Side-chain replacements in an antibody Fv against an anti-sigma factor antagonist

The target is an anti-sigma factor antagonist from Leptolyngbyaceae: MTTMQTFYPKRILSSSTTGDLLDGITRSLEAGIANILVDFQHVMFMDSTGLSALVVALKRVRAVNGRLALCHLNGQAYMVLEHSGLDKVFEIYEAPEGFDRALANSPGEPLAK

The starting Fv, with its heavy (H:) and light (L:) chains each numbered sequentially: VH: QVQLKESGPGLVAPSQSLSITCTVSGFSLTSYDVNWVRQPPGKGLEWLGMISSDGGTYYNSALKSRLSISKDNSKSQVFLKMNSLHTDDTARYYCARSHLFVIDYWGQGTTLTVSS VL: DIQMTQSPASLSASVGETVTITCRASGNEDEVLAWYQQKQGKSPQLLVYYDFVRADGVPSRFSGSGSGTQYSLKINSLQPEDFGSYYCQHISDIPPTFGGGTKLEIK

Here is the predicted structure of the unmutated complex.
Amino acid sequence: MTTMQTFYPKRILSSSTTGDLLDGITRSLEAGIANILVDFQHVMFMDSTGLSALVVALKRVRAVNGRLALCHLNGQAYMVLEHSGLDKVFEIYEAPEGFDRALANSPGEPLAK
Amino acid sequence: QVQLKESGPGLVAPSQSLSITCTVSGFSLTSYDVNWVRQPPGKGLEWLGMISSDGGTYYNSALKSRLSISKDNSKSQVFLKMNSLHTDDTARYYCARSHLFVIDYWGQGTTLTVSS
Amino acid sequence: DIQMTQSPASLSASVGETVTITCRASGNEDEVLAWYQQKQGKSPQLLVYYDFVRADGVPSRFSGSGSGTQYSLKINSLQPEDFGSYYCQHISDIPPTFGGGTKLEIK
């Protein structure tokens, strides 16, 4: 509940929008919230820069022993992940409830001081 | 089966122009990007430029004034032109397929020697 | 443009050893890298992309990692077929520049 932070990227996830996503995730990690959900419900298009930003986010979250998941992937965004092979690397759920259940069964550790 | 094959002149005099053709098979030029990369003898890889699936072109900034990349989707061919050749342009030239900037298939390369 | 500084330029190691090759990006932002292997006289081949995803058919003894502007390719339990040159390339943005390469020689 208080151990998860959700982010909602805009309609286009590309070079102009990835900075805000990454900054938000970093601030969450600095605040000790390391279970991160990126909800694609508003995303219509993702390019290679957007994909690279998701990998950077994953690396930052893993560096603090956190957990990053994606949900509500549309067809275009999912195809980009699948073509790159990253669909097998990211935790992907149809809806936020999938990640909630996964955290309840195997909760991530809060950031240690 | 994905293949890329470079064909070029082999030997060119200084100040002349280079033209290399990359002929591809097993994929569509409208679905993938094609990169040009060179490697001088005994040295590392240098990215020259790329033509994207939608036709956009991008160039190494140091070489941009001398480079031109184009393609013919219907003939499955990509073209590299380089003007004002120097002996330093002697290298093996590769074309290589990419998607989302990841190069997954390379041609065998063709050697260009720039000499009098 | 992002410059990739790759080290070492050359190294020798014995079969069975573990080696690490590094790249450093010139900017202050995180990058995402690909790694290529080039055996002598051959074209390069993709090993790892997006820092840590192995290409199809690449043995699990190859692993990539990266944090900040520092990136590594690790080869565990070195085999005779692993000798050759290795190159990193950043793939976050244009131009996707290569590192200078590392020549790996097997003792």

All structures and changes in binding described here are computed predictions, not measurements.

1. Binding to the target, given H:L100K/L:Y49I/L:S92G, is predicted to drop sharply. In the starting design, our first reference, H:Leu100 in CDR-H3 rests against the target's Ser48, framework residue L:Tyr49 lies on Ser84 and hydrogen-bonds to its backbone, and L:Ser92 in CDR-L3 grazes Thr49 and Ser52. The variant has no reliable modelled placement. Putting a charge in the leucine's place and removing the tyrosine hydroxyl are both plausible costs, but they cannot be separated.

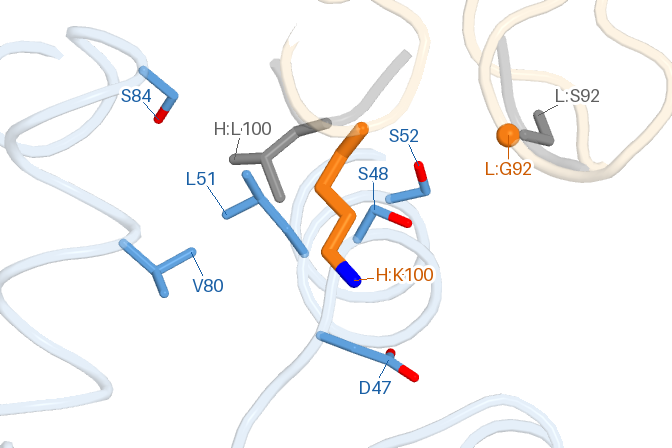
H:L100K and L:S92G overlaid on the reference pose near the target's Ser48, Ser52 and Val80, with old side chains gray, new ones orange and target residues blue. Only one of the repeated predictions is pictured each time, with dashes for its possible hydrogen bonds; a bond that most other predictions lack is treated as absent in the text.

2. Incorporating H:H99T/L:D51E/L:F52E is expected to reduce affinity greatly. In the reference, H:His99 meets the target's His83, while in CDR-L2, L:Asp51 forms a salt bridge with Lys59 and L:Phe52 touches Val89. Again the complex cannot be modelled with confidence. Glutamate keeps the charge at L:51 with a longer reach, but at L:52 it puts a carboxylate where a ring met a hydrophobic side chain, which may be the greater problem.

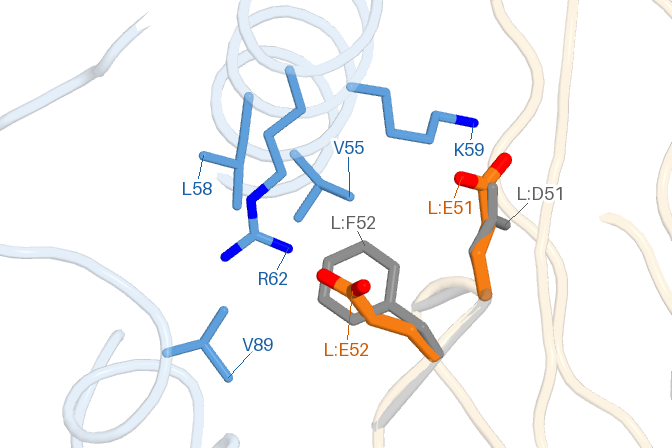
L:F52E and L:D51E overlaid on the reference pose beside the target's Val55, Lys59, Arg62 and Val89.

3. H:G56S/H:H99L/H:F101K renders the binder more potent at binding the target in the prediction, and this variant becomes the reference. H:Phe101 only leaned on the target's Ser48, whereas H:Lys101 hydrogen-bonds to Ser48 and Thr49, a sensible match for two hydroxyl side chains. H:Leu99 keeps the His83 contact, and neighbouring H:Leu100 now reaches Val80. Position H:56, in CDR-H2, makes no lasting target contact either way. The new hydrogen bonds are an attractive explanation, although no replacement is tested alone.

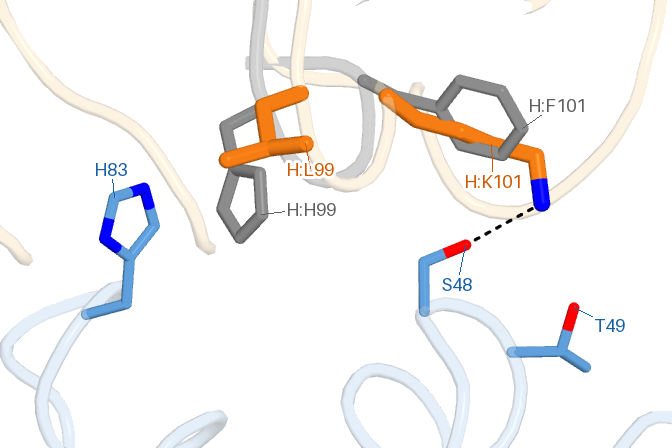
H:F101K and H:H99L with the target's Ser48, Thr49 and His83.

4. Predicted binding under L:V32T/L:S92L is severely impaired. L:Val32 in CDR-L1 sits against Ser52 and Val55 of a target helix. Threonine has nearly the same shape, yet it loses Val55 and only brushes Ser52. L:Leu92 gains contact with Thr49, where the serine barely reached the target. A hydroxyl may be unwelcome beside Val55, or the larger leucine may disturb the fit. Both replacements are dropped.

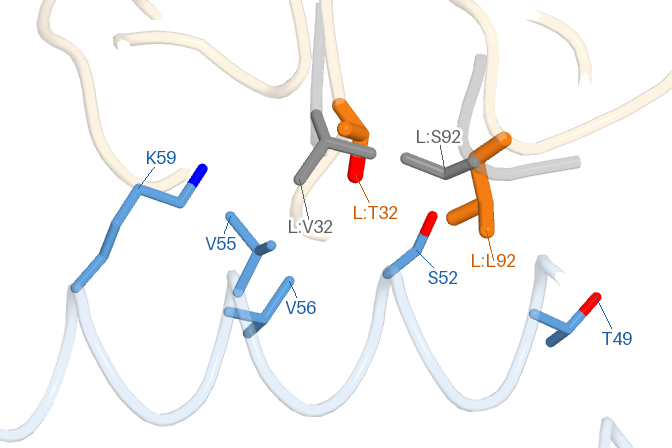
L:V32T and L:S92L near the target's Thr49, Ser52, Val55 and Val56.

5. Computed binding by the L:Y50S variant trails that of the reference. The ring of L:Tyr50 in CDR-L2 covers a hydrophobic patch made of the target's Leu51, Val55 and Leu86. Serine retains only Leu86, and L:Phe52 also loses the contact it has with Val55 in the reference. As this is a single replacement, the cost belongs to this position, probably because a small polar side chain leaves much of the patch uncovered.

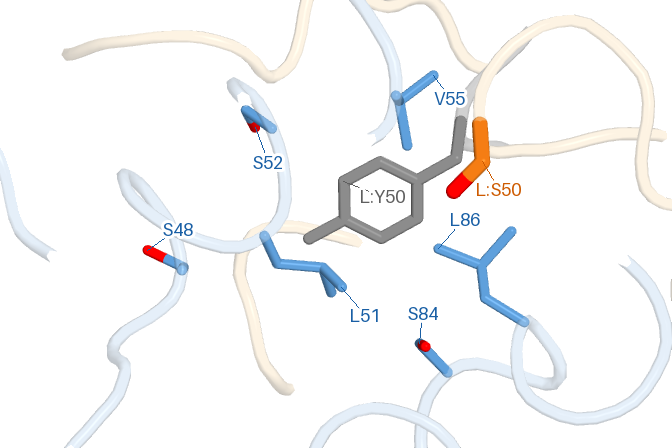
L:Y50S with the target's Leu51, Val55 and Leu86.

6. H:L100H/L:V32Y/L:D51S makes the binder far less sticky toward the target in the model. It alters three established contacts: H:Leu100 with the target's Ser48 and Val80, L:Val32 with Ser52 and Val55, and the salt bridge from L:Asp51 to Lys59. No dependable binding geometry emerges. Histidine is more polar than leucine, tyrosine is much bulkier than valine, and serine has no charge to offer the lysine, so any of them could contribute.

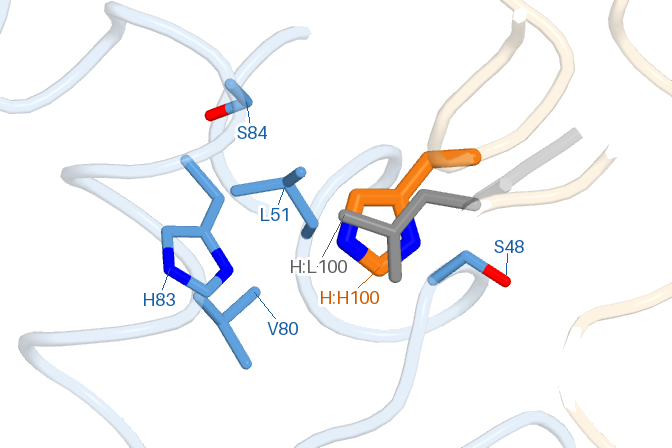
H:L100H near the target's Ser48, Leu51 and Val80.

7. Binding to the target, given L:P96L, is predicted to rise, and the replacement joins the reference. Neither proline nor leucine at this CDR-L3 position makes steady contact with the target, so the contacts do not explain the gain. An indirect effect on loop shape or on the pairing of the heavy and light domains is conceivable.

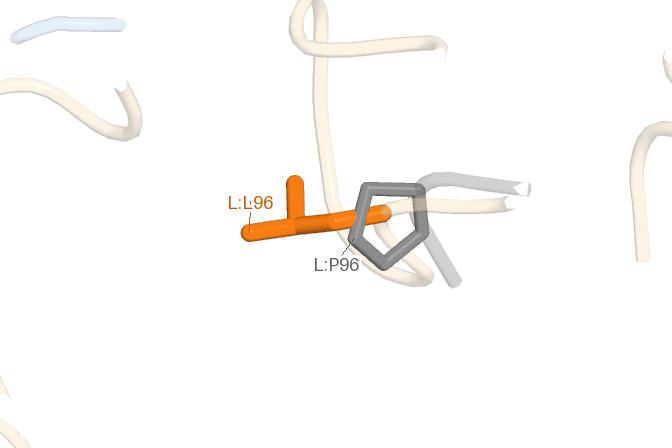
L:P96L, with no target residue close enough to be drawn.

8. Incorporating L:D30L/L:F52E is expected to lower affinity substantially. L:Asp30 in CDR-L1 touches the target's Val56 and forms a salt bridge with Arg60. Leucine lies against both but cannot pair with the charge. L:Glu52 finds a salt bridge of its own, to Arg62, while giving up the phenylalanine's contacts with Val55 and Val89. The new ion pair apparently does not repay the combined losses.

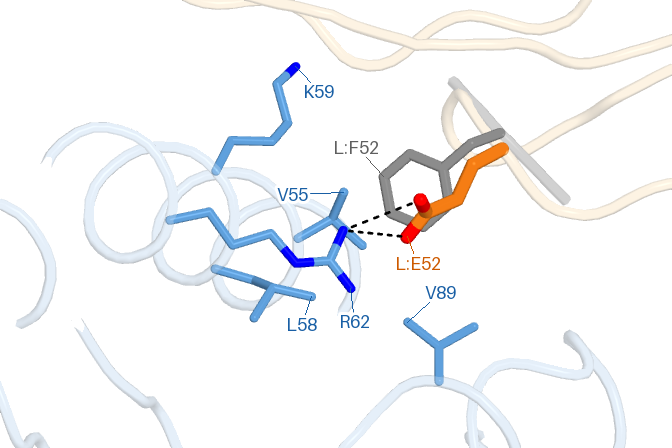
L:F52E with the target's Val55, Arg62 and Val89.

9. H:K101N/L:D30Q/L:S92N renders the binder much less potent at binding the target, according to the prediction. H:Asn101 preserves the hydrogen bond to the target's Ser48, and L:Asn92 adds a backbone hydrogen bond with Thr49 and closer contact with Ser52. Neutral L:Gln30, however, loses the Arg60 salt bridge and only skims Val56 and Arg60. That loss is shared with variant 8, which suggests that the acid matters, though other replacements accompany it both times.

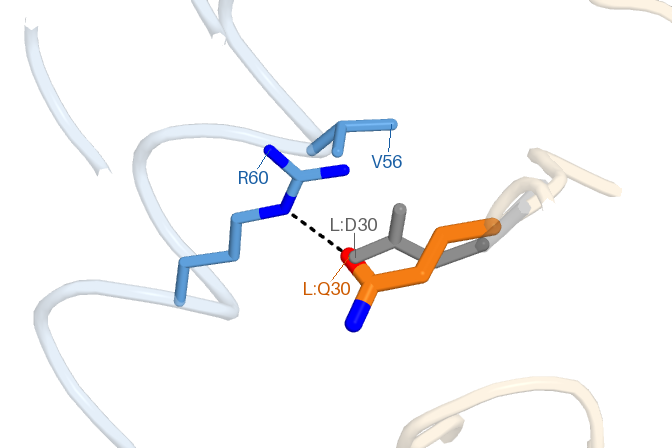
L:D30Q beside the target's Val56 and Arg60.

10. Modelled binding under H:L99Y/L:D51N/L:F52Y is heavily impaired. L:Asn51 gives up the salt bridge to the target's Lys59 and lies against Val55 instead. L:Tyr52 loses Val89 and makes only glancing contact with Val55, Leu58, Lys59 and Arg62, while H:Tyr99, like the leucine before it, hardly engages the target.

   The surroundings shift too: L:Asp30 pairs with Lys59, L:Glu31 loses its backbone hydrogen bond to that lysine, H:Leu100 reaches Leu51 and L:Val53 meets Gly85. Even conservative-looking replacements in CDR-L2 may unsettle the fit.

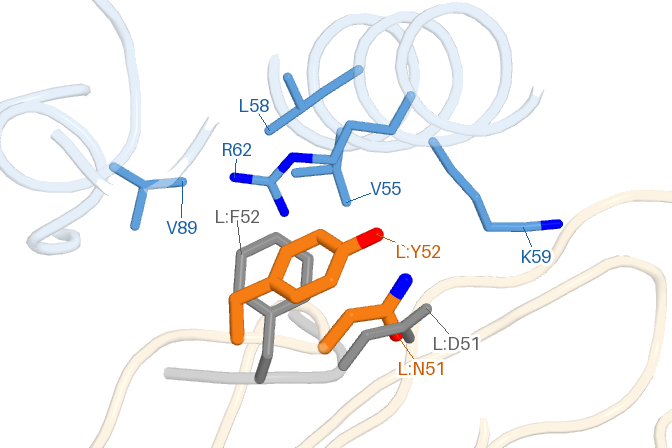
L:F52Y and L:D51N with the target's Val55, Leu58, Lys59 and Arg62.

11. Predicted binding by the L:F52R variant falls far behind that of the reference. The phenylalanine's contacts with the target's Val55 and Val89 disappear, and the arginine ends up near Arg62, a like charge. Repulsion probably contributes, but the variants carrying glutamate or tyrosine here also fare badly. The more general inference is that this spot prefers a fully nonpolar side chain.

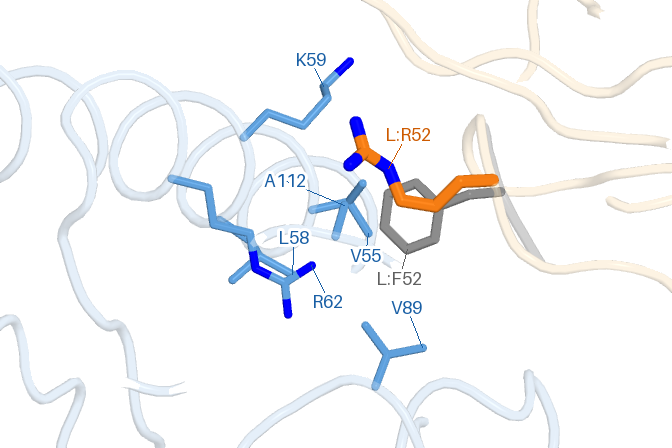
L:F52R near the target's Val55, Arg62 and Val89.

12. L:E31D/L:S92G makes the binder stickier toward the target in the calculation, and both replacements are carried forward. L:Asp31 keeps the backbone hydrogen bond with the target's Lys59, and L:Gly92 brushes Thr49 and Ser52 just as serine did. These unchanged contacts leave the improvement unexplained. Glycine at L:92 also appeared in variant 1, so the other replacements there look like the likelier culprits.

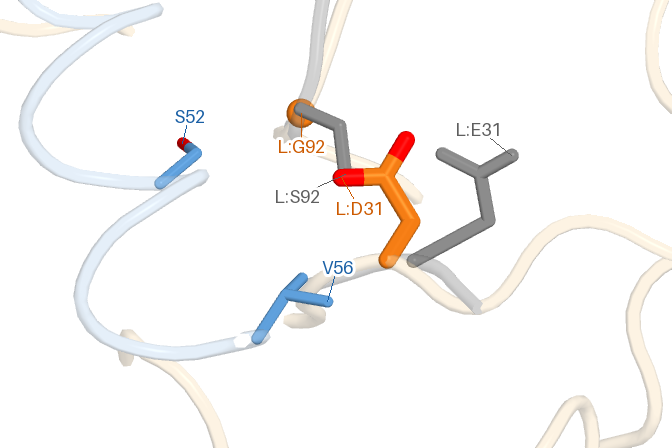
L:E31D and L:S92G with the target's Ser52 and Val56.

13. Binding to the target, given L:D93T, is predicted to stay about level. This CDR-L3 position has no persistent target contact as either aspartate or threonine, so its charge seems to matter little. L:Phe52 loses its contact with the target's Val89 without an evident penalty. The reference keeps the aspartate.

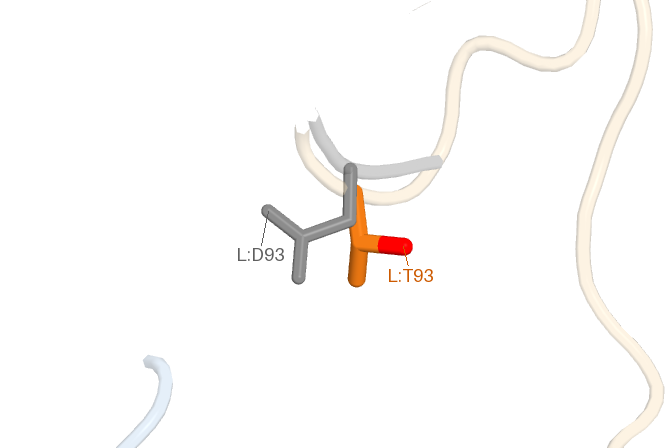
L:D93T, with no target residue near enough to be shown.

14. Incorporating L:Y49H/L:I94Y is expected to boost affinity, and this variant becomes the reference. L:His49 still lies against the target's Ser84 but lacks the tyrosine's hydrogen bond to its backbone, so that bond appears dispensable. L:Tyr50 gains Ser52 and L:Val53 gains Gly85, while L:Phe52 lets go of Val89. Position L:94 in CDR-L3 has no steady target contact before or after. A smaller ring at L:49 may let CDR-L2 settle closer, but an indirect contribution from L:Tyr94 cannot be excluded.

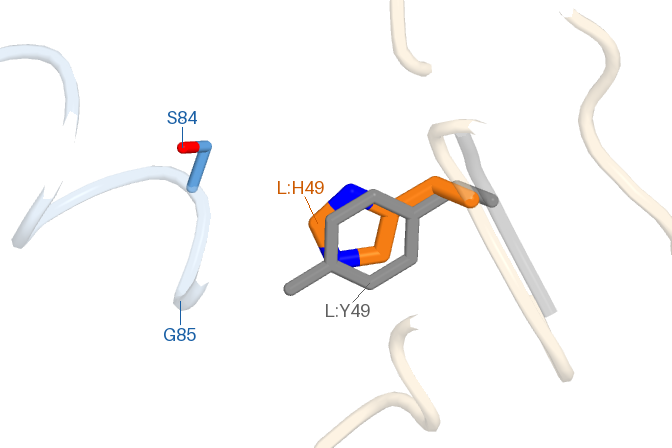
L:Y49H beside the target's Ser84 and Gly85.

15. L:D30N/L:V32D/L:G92Y renders the binder far less potent at binding the target in the model, despite several new contacts. L:Asp32 keeps the valine's contacts and adds a hydrogen bond to the target's Ser52 and a salt bridge to Lys59. L:Tyr92 lies against Ser52 and Val56. Elsewhere, L:His49 hydrogen-bonds to the Ser84 backbone, L:Phe52 regains Val89 and L:Ser67 meets Lys59.

   On the other side, L:Asn30 trades the Arg60 salt bridge for a hydrogen bond, and L:Tyr50 loses Ser52. The missing ion pair, the cost of stripping water from a carboxylate beside Val55, and bulk at L:92 could each outweigh the additions.

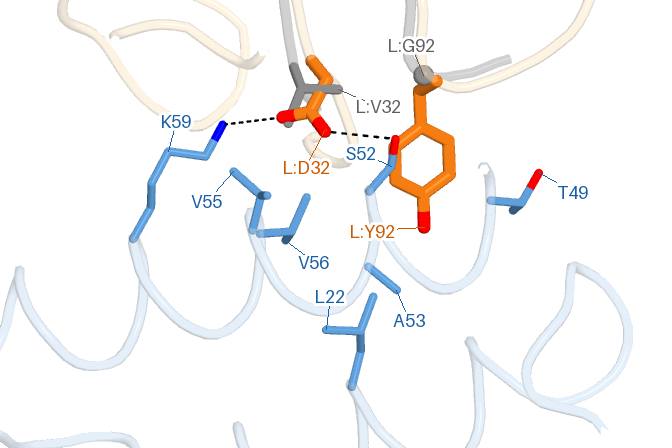
L:V32D and L:G92Y near the target's Ser52, Val55, Val56 and Lys59.

16. Predicted binding under H:L100T is impaired. Threonine still touches the target's Ser48 but no longer reaches Val80. L:Tyr50 also loses Ser52, although L:Phe52 recovers Val89. Together with the lysine and histidine variants, this single replacement suggests that H:100 needs a nonpolar side chain with leucine's reach. The reference keeps the leucine.

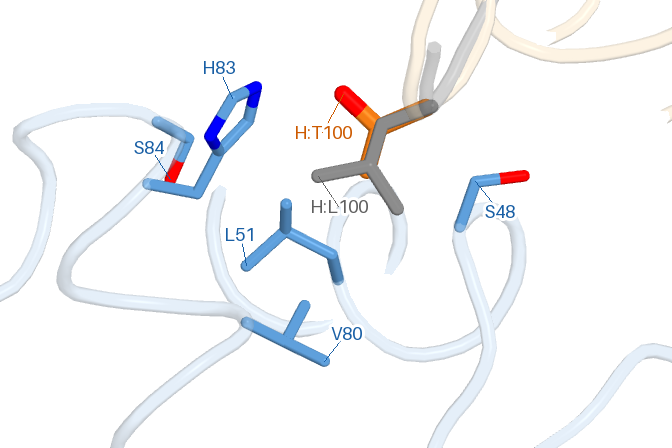
H:L100T with the target's Ser48, Leu51 and Val80.

The best design overall is variant 14, which carries H:G56S/H:H99L/H:F101K and L:E31D/L:Y49H/L:S92G/L:I94Y/L:P96L. It has a confidently modelled interface and is predicted to bind far better than the start.

Its sequence is: VH: QVQLKESGPGLVAPSQSLSITCTVSGFSLTSYDVNWVRQPPGKGLEWLGMISSDGSTYYNSALKSRLSISKDNSKSQVFLKMNSLHTDDTARYYCARSLLKVIDYWGQGTTLTVSS VL: DIQMTQSPASLSASVGETVTITCRASGNEDDVLAWYQQKQGKSPQLLVHYDFVRADGVPSRFSGSGSGTQYSLKINSLQPEDFGSYYCQHIGDYPLTFGGGTKLEIK

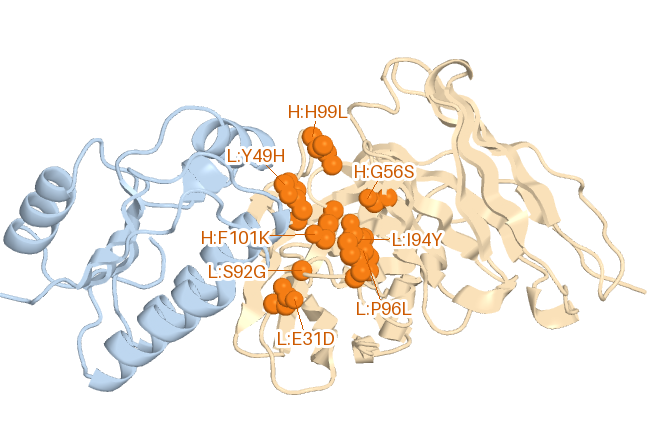
The whole final complex, with the target pale blue, the binder pale orange and the side chains that differ from the start as orange spheres.

For this largely helical site, the predictions favor nonpolar cover over the target's Leu51, Val55, Val80 and Leu86. That means a large ring at L:Tyr50, phenylalanine at L:52 against Val55 and Lys59, and leucine at H:100, all three supported by single replacements. Compact L:Val32 on Ser52 and Val55, and L:Val53 on Gly85 and Leu86, complete the cover.

Around it, the predictions favor short acids facing the target's basic residues: L:Asp30 for Arg60 and L:Asp51 for Lys59, with L:Asp31 making a backbone hydrogen bond to Lys59. The preferred design also has H:Lys101 donating a hydrogen bond to Ser48, H:Leu99 against His83, L:His49 against Ser84 and glycine at L:92. These preferences come from combined replacements and are less certain. L:Leu96 helps the predicted binding without a direct contact.

The predictions argue against polar or charged side chains at L:32, L:52 and H:100, especially a positive charge near the target's Arg62. They also disfavor shrinking L:Tyr50, neutralizing L:Asp30 or L:Asp51, and going beyond serine's size at L:92. Extra hydrogen bonds or salt bridges do not rescue the variants that give up these features.